A helical minibinder against a Bittarella massiliensis nucleotide pyrophosphohydrolase

The surface covered by the binder was a largely helical face of the nucleotide pyrophosphohydrolase from Bittarella massiliensis, where aromatic and aliphatic side chains lay among polar and acidic ones. The binder, 63 residues long, met it chiefly through the first of its two helices.

Target sequence: MERLSYIELAGRQCPLNFSLGAVEEIGRRYGSLEGMQEAFSAFDEKPIHEALGDILWILAVLLRQGAEYCRVMEGREEEPFTEEQLKCLLGAQDAGRITEALTEAMQLGQGREVEVQADPKNGEAAQGR

Starting binder: SRLIFRIFYLVIMIVGTGLAYEEVVAEGESEENEERAEELEEQLEELREELAEAEAEKAALAQ

Modelled complex:
């Protein structure tokens, strides 16, 4: 059974899922390894407010995939926060804990993809341009 | 130091490098693609080593 990780947002425990769908969305967003490097180069050194846009966009992706997991696996309706709502709710002071939650979810998802029974619907690599 | 941001960077770069590798393999077998795939595999190995080092540093600081 796959496991979700969680982040607390606005008093709610929100599921995060670094699924194949999340990987595909991120790949389409940044287009290439060069694009990823450009977006995240010196990430640990830049001012947090400059990095926040990418952090919140990625958070929104993982929240959508977490909500979809709940719907598919549990029949639960979970409405994920949108990127615009996250920009309203969160600020630079939240960047550390958001980053930690994203990292945990991504590492968990990478382990699941290697160790967990492969789903026959595993996606094809997204084409970067 | 902000180790969690460095760890995040390494994890996202592992994802990106992995996607690039899969795309090259999917393009087919050619001398150019095989050389590029080998380069990406080396980059992945380096990133994973850096990630392990950063995670060890983080664990040491937590003591």
């Amino acid at each position: 059974m796959e496991r979700l990780s969680y982040i607390e947002l606005a008093g709610r425990q929100c599921p995060l899922n670094f699924s194949l769908g999340a990987v595909e969305e991120i790949g389409r967003r940044y287009g290439s390894l060069e694009g990823m490097q450009e977006a995240f180069s010196a990430f640990d050194e830049k001012p947090i407010h400059e990095a926040l846009g990418d952090i919140l966009w990625i958070l929104a992706v993982l929240l959508r995939q977490g909500a979809e997991y709940c719907r598919v696996m549990e029949g639960r309706e979970e409405e994920p926060f949108t990127e615009e709502q996250l920009k309203c709710l969160l600020g630079a002071q939240d960047a550390g804990r958001i980053t930690e939650a994203l990292t945990e979810a991504m590492q968990l998802g990478q382990g699941r993809e290697v160790e967990v029974q492969a789903d026959p619907k595993n996606g094809e690599a997204a084409q970067g341009r | 130091s902000r180790l969690i941001f460095r760890i995040f960077y390494l994890v996202i770069m592992i994802v990106g490098t992995g996607l690039a590798y899969e795309e090259v393999v999917a393009e087919g077998e050619s001398e150019e693609n095989e050389e590029r795939a080998e380069e990406l595999e080396e980059q992945l190995e380096e990133l994973r080593e850096e990630l392990a080092e950063a995670e060890a540093e983080k664990a040491a600081l937590a003591q």

All structures, and all verdicts on whether binding rose, fell or held, were computed rather than measured. Each candidate carried replacements in the binder and was compared with the template, the best design up to that point.

1. The first candidate was M13->N/T17->V. Binder M13 had rested against target M36 and Q37, while T17 grazed target L33. The predicted consequence was weakened binding. Both new residues merely brushed target Q37. The shorter, polar asparagine probably could not supply methionine's nonpolar contact, although the two replacements were not tested apart.

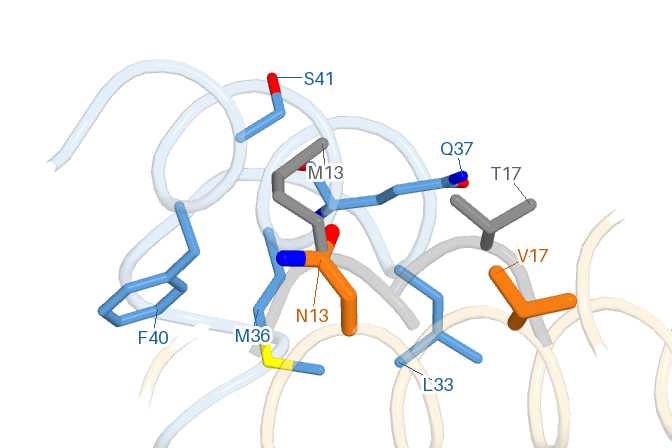
M13->N/T17->V near target L33, M36 and Q37, with old side chains in gray, new ones in orange and target residues in blue. Each close-up shows one of several predicted models, with close polar atoms joined by dashes; the discussion ignores those that don't recur across predictions.

2. In F5->G/F8->W/I12->Y, three hydrophobic residues changed together. F5 had touched target F43, D44, I48, A95 and T99; F8, target F40, F43, T99, L102 and M106; and I12, target M36, F40 and M106. Relative to the template, this made a far poorer predicted binder. No reliable bound arrangement emerged. Removing one ring while enlarging two other side chains plausibly spoiled the fit.

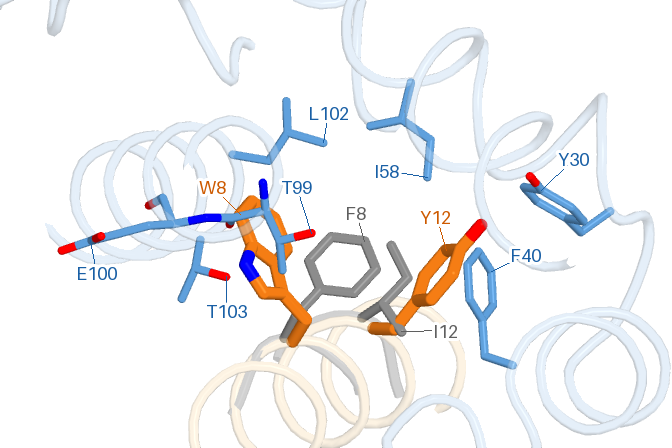
F8->W/I12->Y, laid onto the template's pose, near target Y30, F40, T99 and L102.

3. The candidate I12->F/V15->Y introduced rings where I12 had met target M36, F40 and M106, and V15 had met target F18 and Q110. What it did to predicted binding was weaken it. F12 reached target I26 but lost F40, and Y15 added target V23 and a hydrogen bond to E113. Elsewhere, binder F5, F8 and L19 lost touch with target D44, F40 and V23, respectively. The larger residues may have gained their contacts by unsettling the rest of the helix.

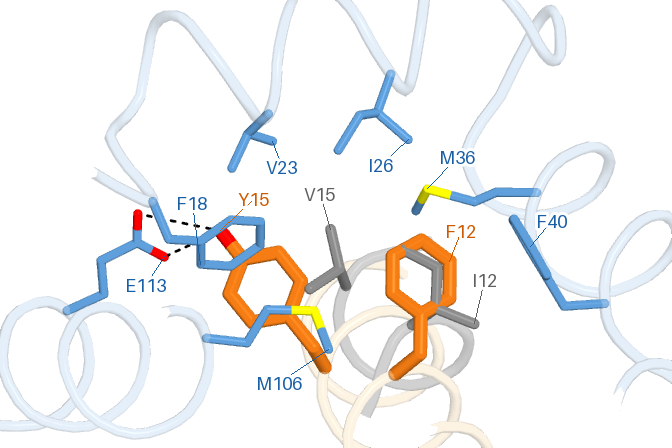
I12->F/V15->Y among target F18, V23, I26, M36, F40, M106 and E113.

4. Next came F8->Y/G16->A/E55->Y. F8 had occupied the hydrophobic patch around target F40, L102 and M106, G16 had lightly touched target L33 and M36, and E55 had hydrogen-bonded to target Q107. The variant's computed affinity seemed far lower than the template's. It could not be placed with confidence. Burying a hydroxyl at position 8 may have been costly, as may losing the hydrogen bond.

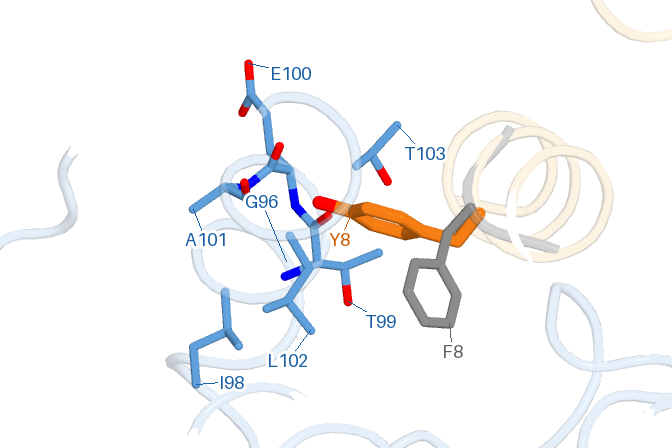
F8->Y, laid onto the template's pose, near target T99, L102 and T103.

5. R2->H/F5->R/L51->Y altered F5, which had lain between target F43, I48 and A95, along with two marginal contacts: R2 with target D44 and I48, and L51 with target Q107. The variant showed greatly reduced binding in the prediction. Its position on the target was uncertain. A charged arginine in a largely nonpolar site was the likeliest, though unproven, cause.

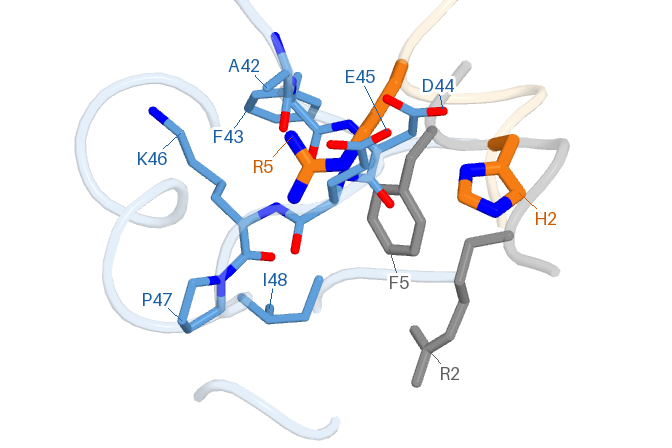
R2->H/F5->R, laid onto the template's pose, near target F43, D44, K46 and I48.

6. In R6->E/E22->D/L51->A, the original R6 had leaned on target D44, E22 had no lasting target contact, and L51 had skimmed target Q107. With these replacements, affinity was expected to decrease sharply. The model gave no dependable complex. Reversing the charge beside the acidic target D44 may have turned attraction into repulsion.

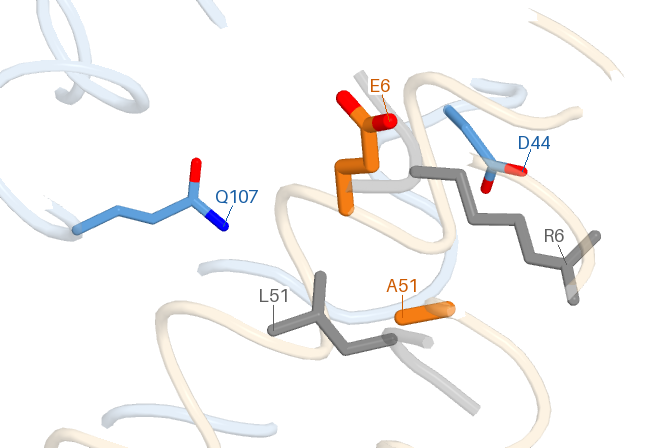
R6->E/L51->A, laid onto the template's pose, with target D44 and Q107.

7. I12->F/V15->Y/G16->F combined the replacements of candidate 3, at the residues facing target M36, F40 and M106 and target F18 and Q110, with one at a glycine that had scarcely reached target L33 and M36. The predicted consequence was greatly strengthened binding, and this became the template. F16 nestled against target F18, V23, I26 and M36. F12 touched target I26, M36, F40 and M106, and Y15 touched target F18, V23 and Q110. Since only G16->F distinguished this candidate from the third, it made the difference in this background, probably by filling a hydrophobic space that glycine left empty. Whether it would have helped without the other two rings was not tested.

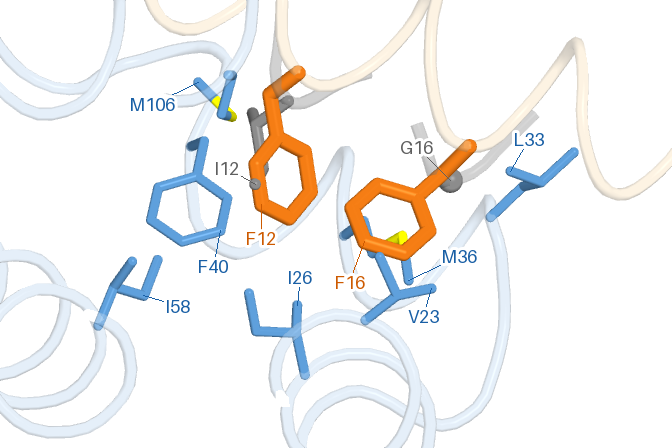
I12->F/G16->F among target V23, I26, L33, M36, F40 and M106.

8. F12->K/T17->F was made in the new template, where F12 lay against target I26, M36, F40 and M106, and T17 against target L33. By comparison, it was a far poorer binder in the model. K12 hydrogen-bonded to target Y30 but kept only M106 of the former partners, while F17 still met target L33. A hydrogen bond apparently could not repay the lost ring contacts and the cost of a charge in nonpolar surroundings.

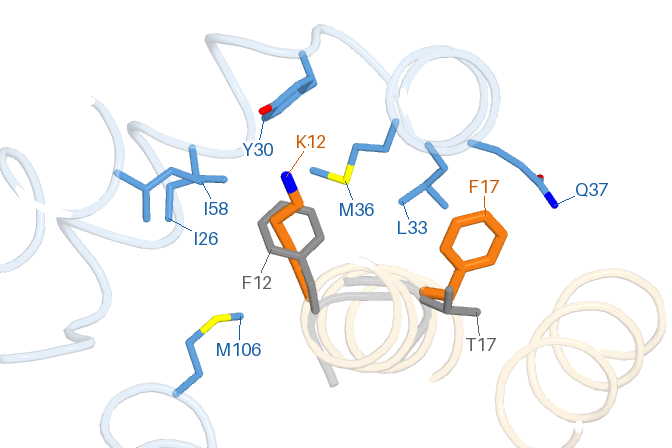
F12->K/T17->F near target I26, Y30, L33, M36 and M106.

9. F8->M/Y15->R exchanged two rings, F8 from beside target F40, F43, T99, L102 and M106, and Y15 from beside target F18, V23 and Q110. Its effect on predicted binding was to weaken it severely. No trustworthy placement was found. Flexible chains, one of them charged, may have been poor substitutes for broad, rigid rings.

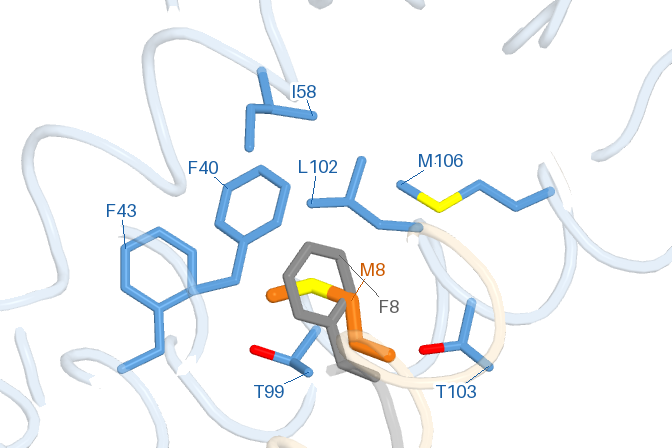
F8->M among target F40, F43, T99, L102 and M106.

10. In I14->P/F16->Y, the isoleucine had only grazed target Q110, whereas the phenylalanine had contacted target F18, V23, I26 and M36. Modelled affinity appeared much lower than that of the template. P14 made no persistent contact, and Y16 hydrogen-bonded to the backbone of target V23 but lost F18. Proline in mid-helix could have distorted the binder, and the hydroxyl could have shifted the ring.

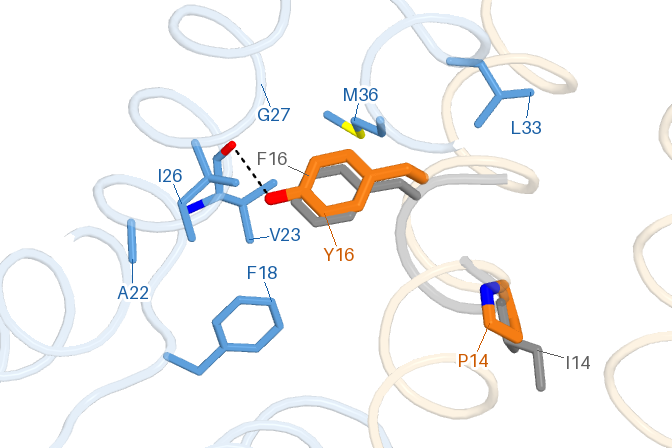
I14->P/F16->Y with target F18, V23, I26 and M36.

11. Y9->F/A20->L/K58->E changed residues that had touched target F40 and S41, touched target L33, and formed a salt bridge with target E100, respectively. The variant showed much reduced computed binding. F9 and L20 kept the same partners, but E58 now put a negative charge near target E100. That repulsion was the most evident liability, though it was not isolated.

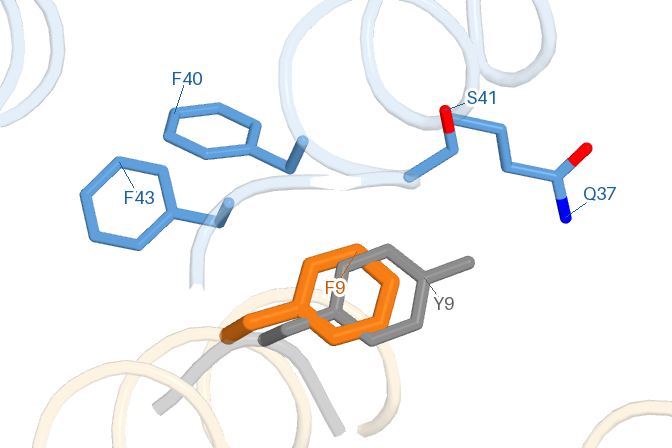
Y9->F near target Q37, F40, S41 and F43.

12. Y9->L/E22->S replaced the tyrosine beside target F40 and S41 and a glutamate with no stable partner on the target. In this event, affinity was predicted to fall steeply. L9 touched target F40 and F43, S22 remained unengaged, and binder F8 lost target F40. Leucine may have disturbed its neighbor's seating, but the contacts did not clearly explain so large a loss.

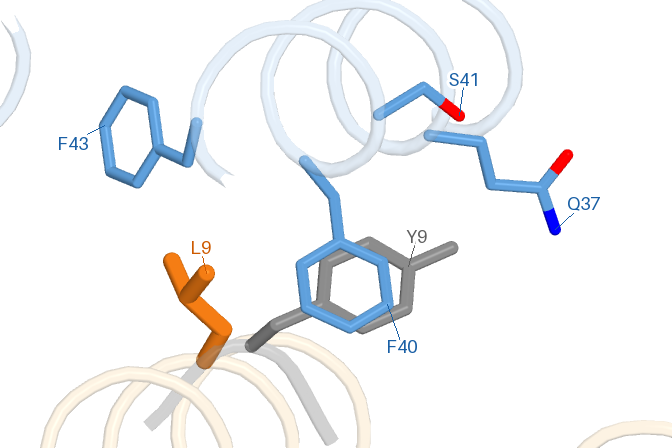
Y9->L near target Q37, F40, S41 and F43.

13. In F5->V/F16->Y/A20->V, F5 had met target F43, A95 and T99; F16, target F18, V23, I26 and M36; and A20, target L33. The computed consequence was greatly weakened binding. V5 touched only target I55, and V20 hardly reached target L33. Y16 again gained the backbone hydrogen bond to target V23 and lost F18. Valine was probably too small for position 5, and the recurrence cast suspicion on tyrosine at 16.

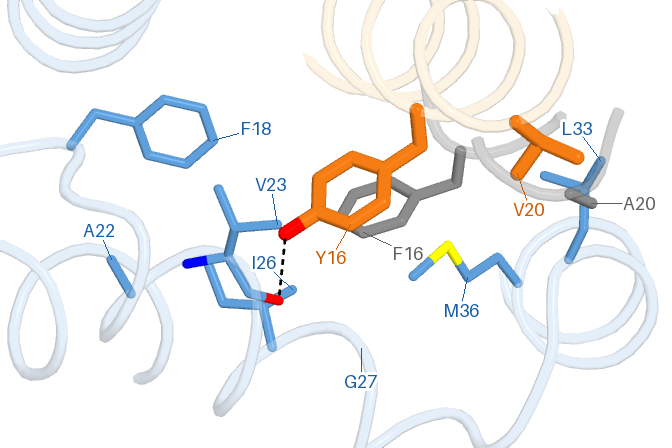
F16->Y/A20->V near target F18, V23, I26, L33 and M36.

14. I4->P/Y9->T altered I4, which had lain on target T99 and E100, and Y9, which had lain on target F40 and S41. Relative to the template, this made a better predicted binder, and it became the template in turn. P4 met target G96, and T9 retained target F40. Binder R2 gained a hydrogen bond to the backbone of target K46, Q43 gained one to target Q37, and F12 reached target Y30, although the salt bridge from K58 to target E100 and the contact of F8 with target T99 were lost. Proline is readily accommodated in a helix's first turn, and the two smaller residues may have let the helix settle differently. Neither could be credited alone.

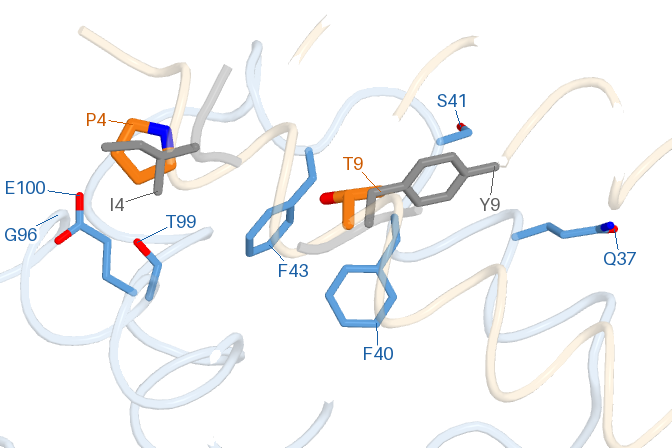
I4->P/Y9->T near target F40, S41, G96, T99 and E100.

15. F12->Y/T17->Y/R36->H was built on that template. F12 had contacted target I26, Y30, M36, F40 and M106, T17 had touched target L33, and R36 had formed a salt bridge with target E34. What the replacements did to modelled binding was weaken it greatly. Y12 turned toward target F18, L102 and M106, hydrogen-bonding to the L102 backbone. Y17 added a hydrogen bond to target Q37, and H36 had no lasting partner. The new polar contacts seemingly did not offset the displaced ring and the lost salt bridge.

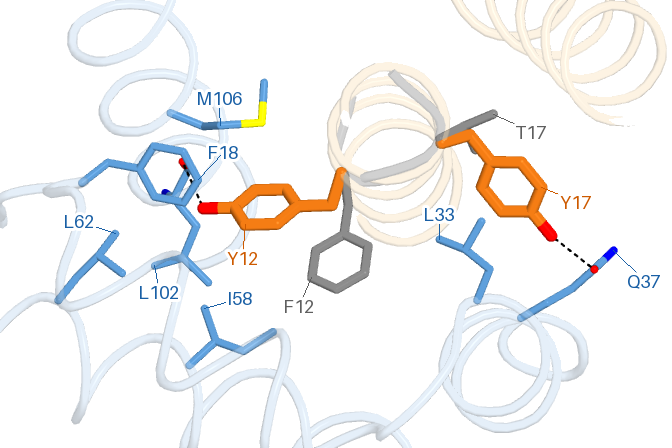
F12->Y/T17->Y near target F18, L33, Q37, L102 and M106.

16. R2->Y/F12->L/R36->S changed the same F12 and R36, along with R2, which had hydrogen-bonded to the backbone of target F43, D44 and K46. The variant's predicted affinity seemed far below the template's. Y2 only brushed target D44, L12 kept just target F40 and M106, and S36 made no steady contact. Leucine probably filled too little of the site, while both arginines' polar links were lost as well.

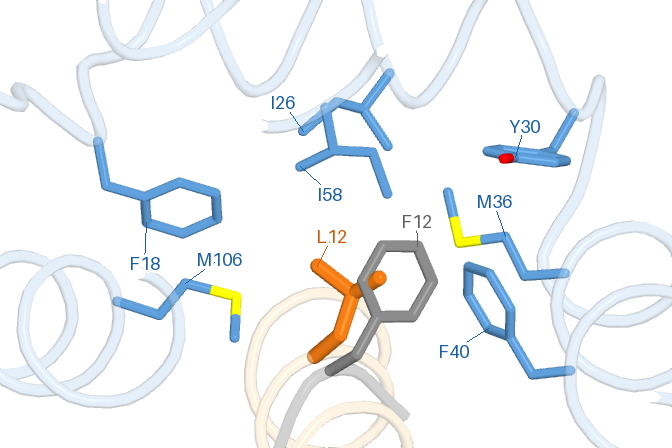
F12->L among target I26, Y30, M36, F40 and M106.

17. P4->H/F12->T/R36->Q replaced the proline on target G96, the ring spanning target I26, Y30, M36, F40 and M106, and the arginine paired with target E34. The variant showed sharply reduced binding in the computation. H4 touched target A95 and G96, but T12 reached only target F40 and M106, and Q36 formed no lasting contact. An underfilled site was again plausible, though, as in the preceding two candidates, the missing salt bridge could have shared the blame.

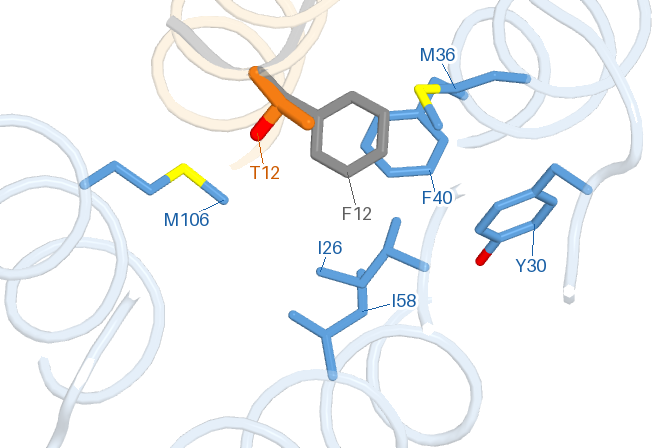
F12->T among target I26, Y30, M36, F40 and M106.

The best design overall was candidate 14, which carried I4->P/Y9->T/I12->F/V15->Y/G16->F. It was predicted to bind far better than the starting design, with a confidently modelled interface.

Final binder: SRLPFRIFTLVFMIYFTGLAYEEVVAEGESEENEERAEELEEQLEELREELAEAEAEKAALAQ

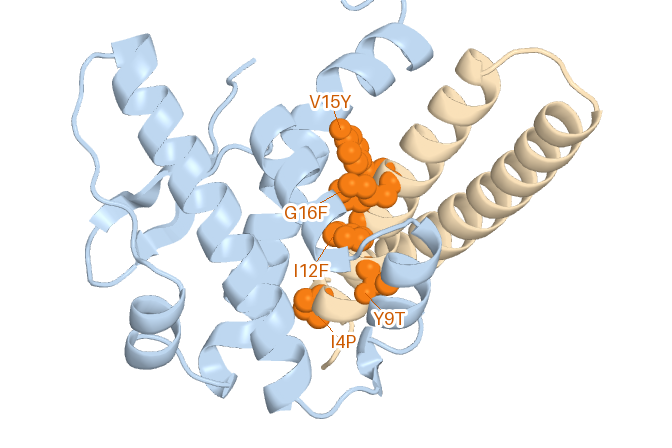
The whole final complex, with the target in pale blue, the binder in pale orange and the side chains that differ from the start as orange spheres.

The predictions favored a continuous aromatic stripe along the binder's first helix. F5 covered target F43, I48, A95 and T99; F8 covered target F40, F43, L102 and M106; F12 spanned target I26, Y30, M36, F40 and M106; and Y15 and F16 closed over target F18 and V23. Phenylalanine at 16 had the most direct support, since the rings at 12 and 15 helped only in its company. Nonpolar V11 and M13 flanked the stripe, and compact residues at 4 and 9 were favored as a pair. At the edges, the favored design kept arginines at 2 and 6 near target D44, arginine at 36 opposite target E34, and glutamine at 43 beside target Q37.

The predictions disfavored candidates that shrank the central phenylalanines or gave them a charge or hydroxyl, placed acidic residues near target D44 or E100, or put proline in mid-helix. Because replacements came in groups, these cautions remained inferences, but added hydrogen bonds repeatedly failed to make up for lost hydrophobic fit.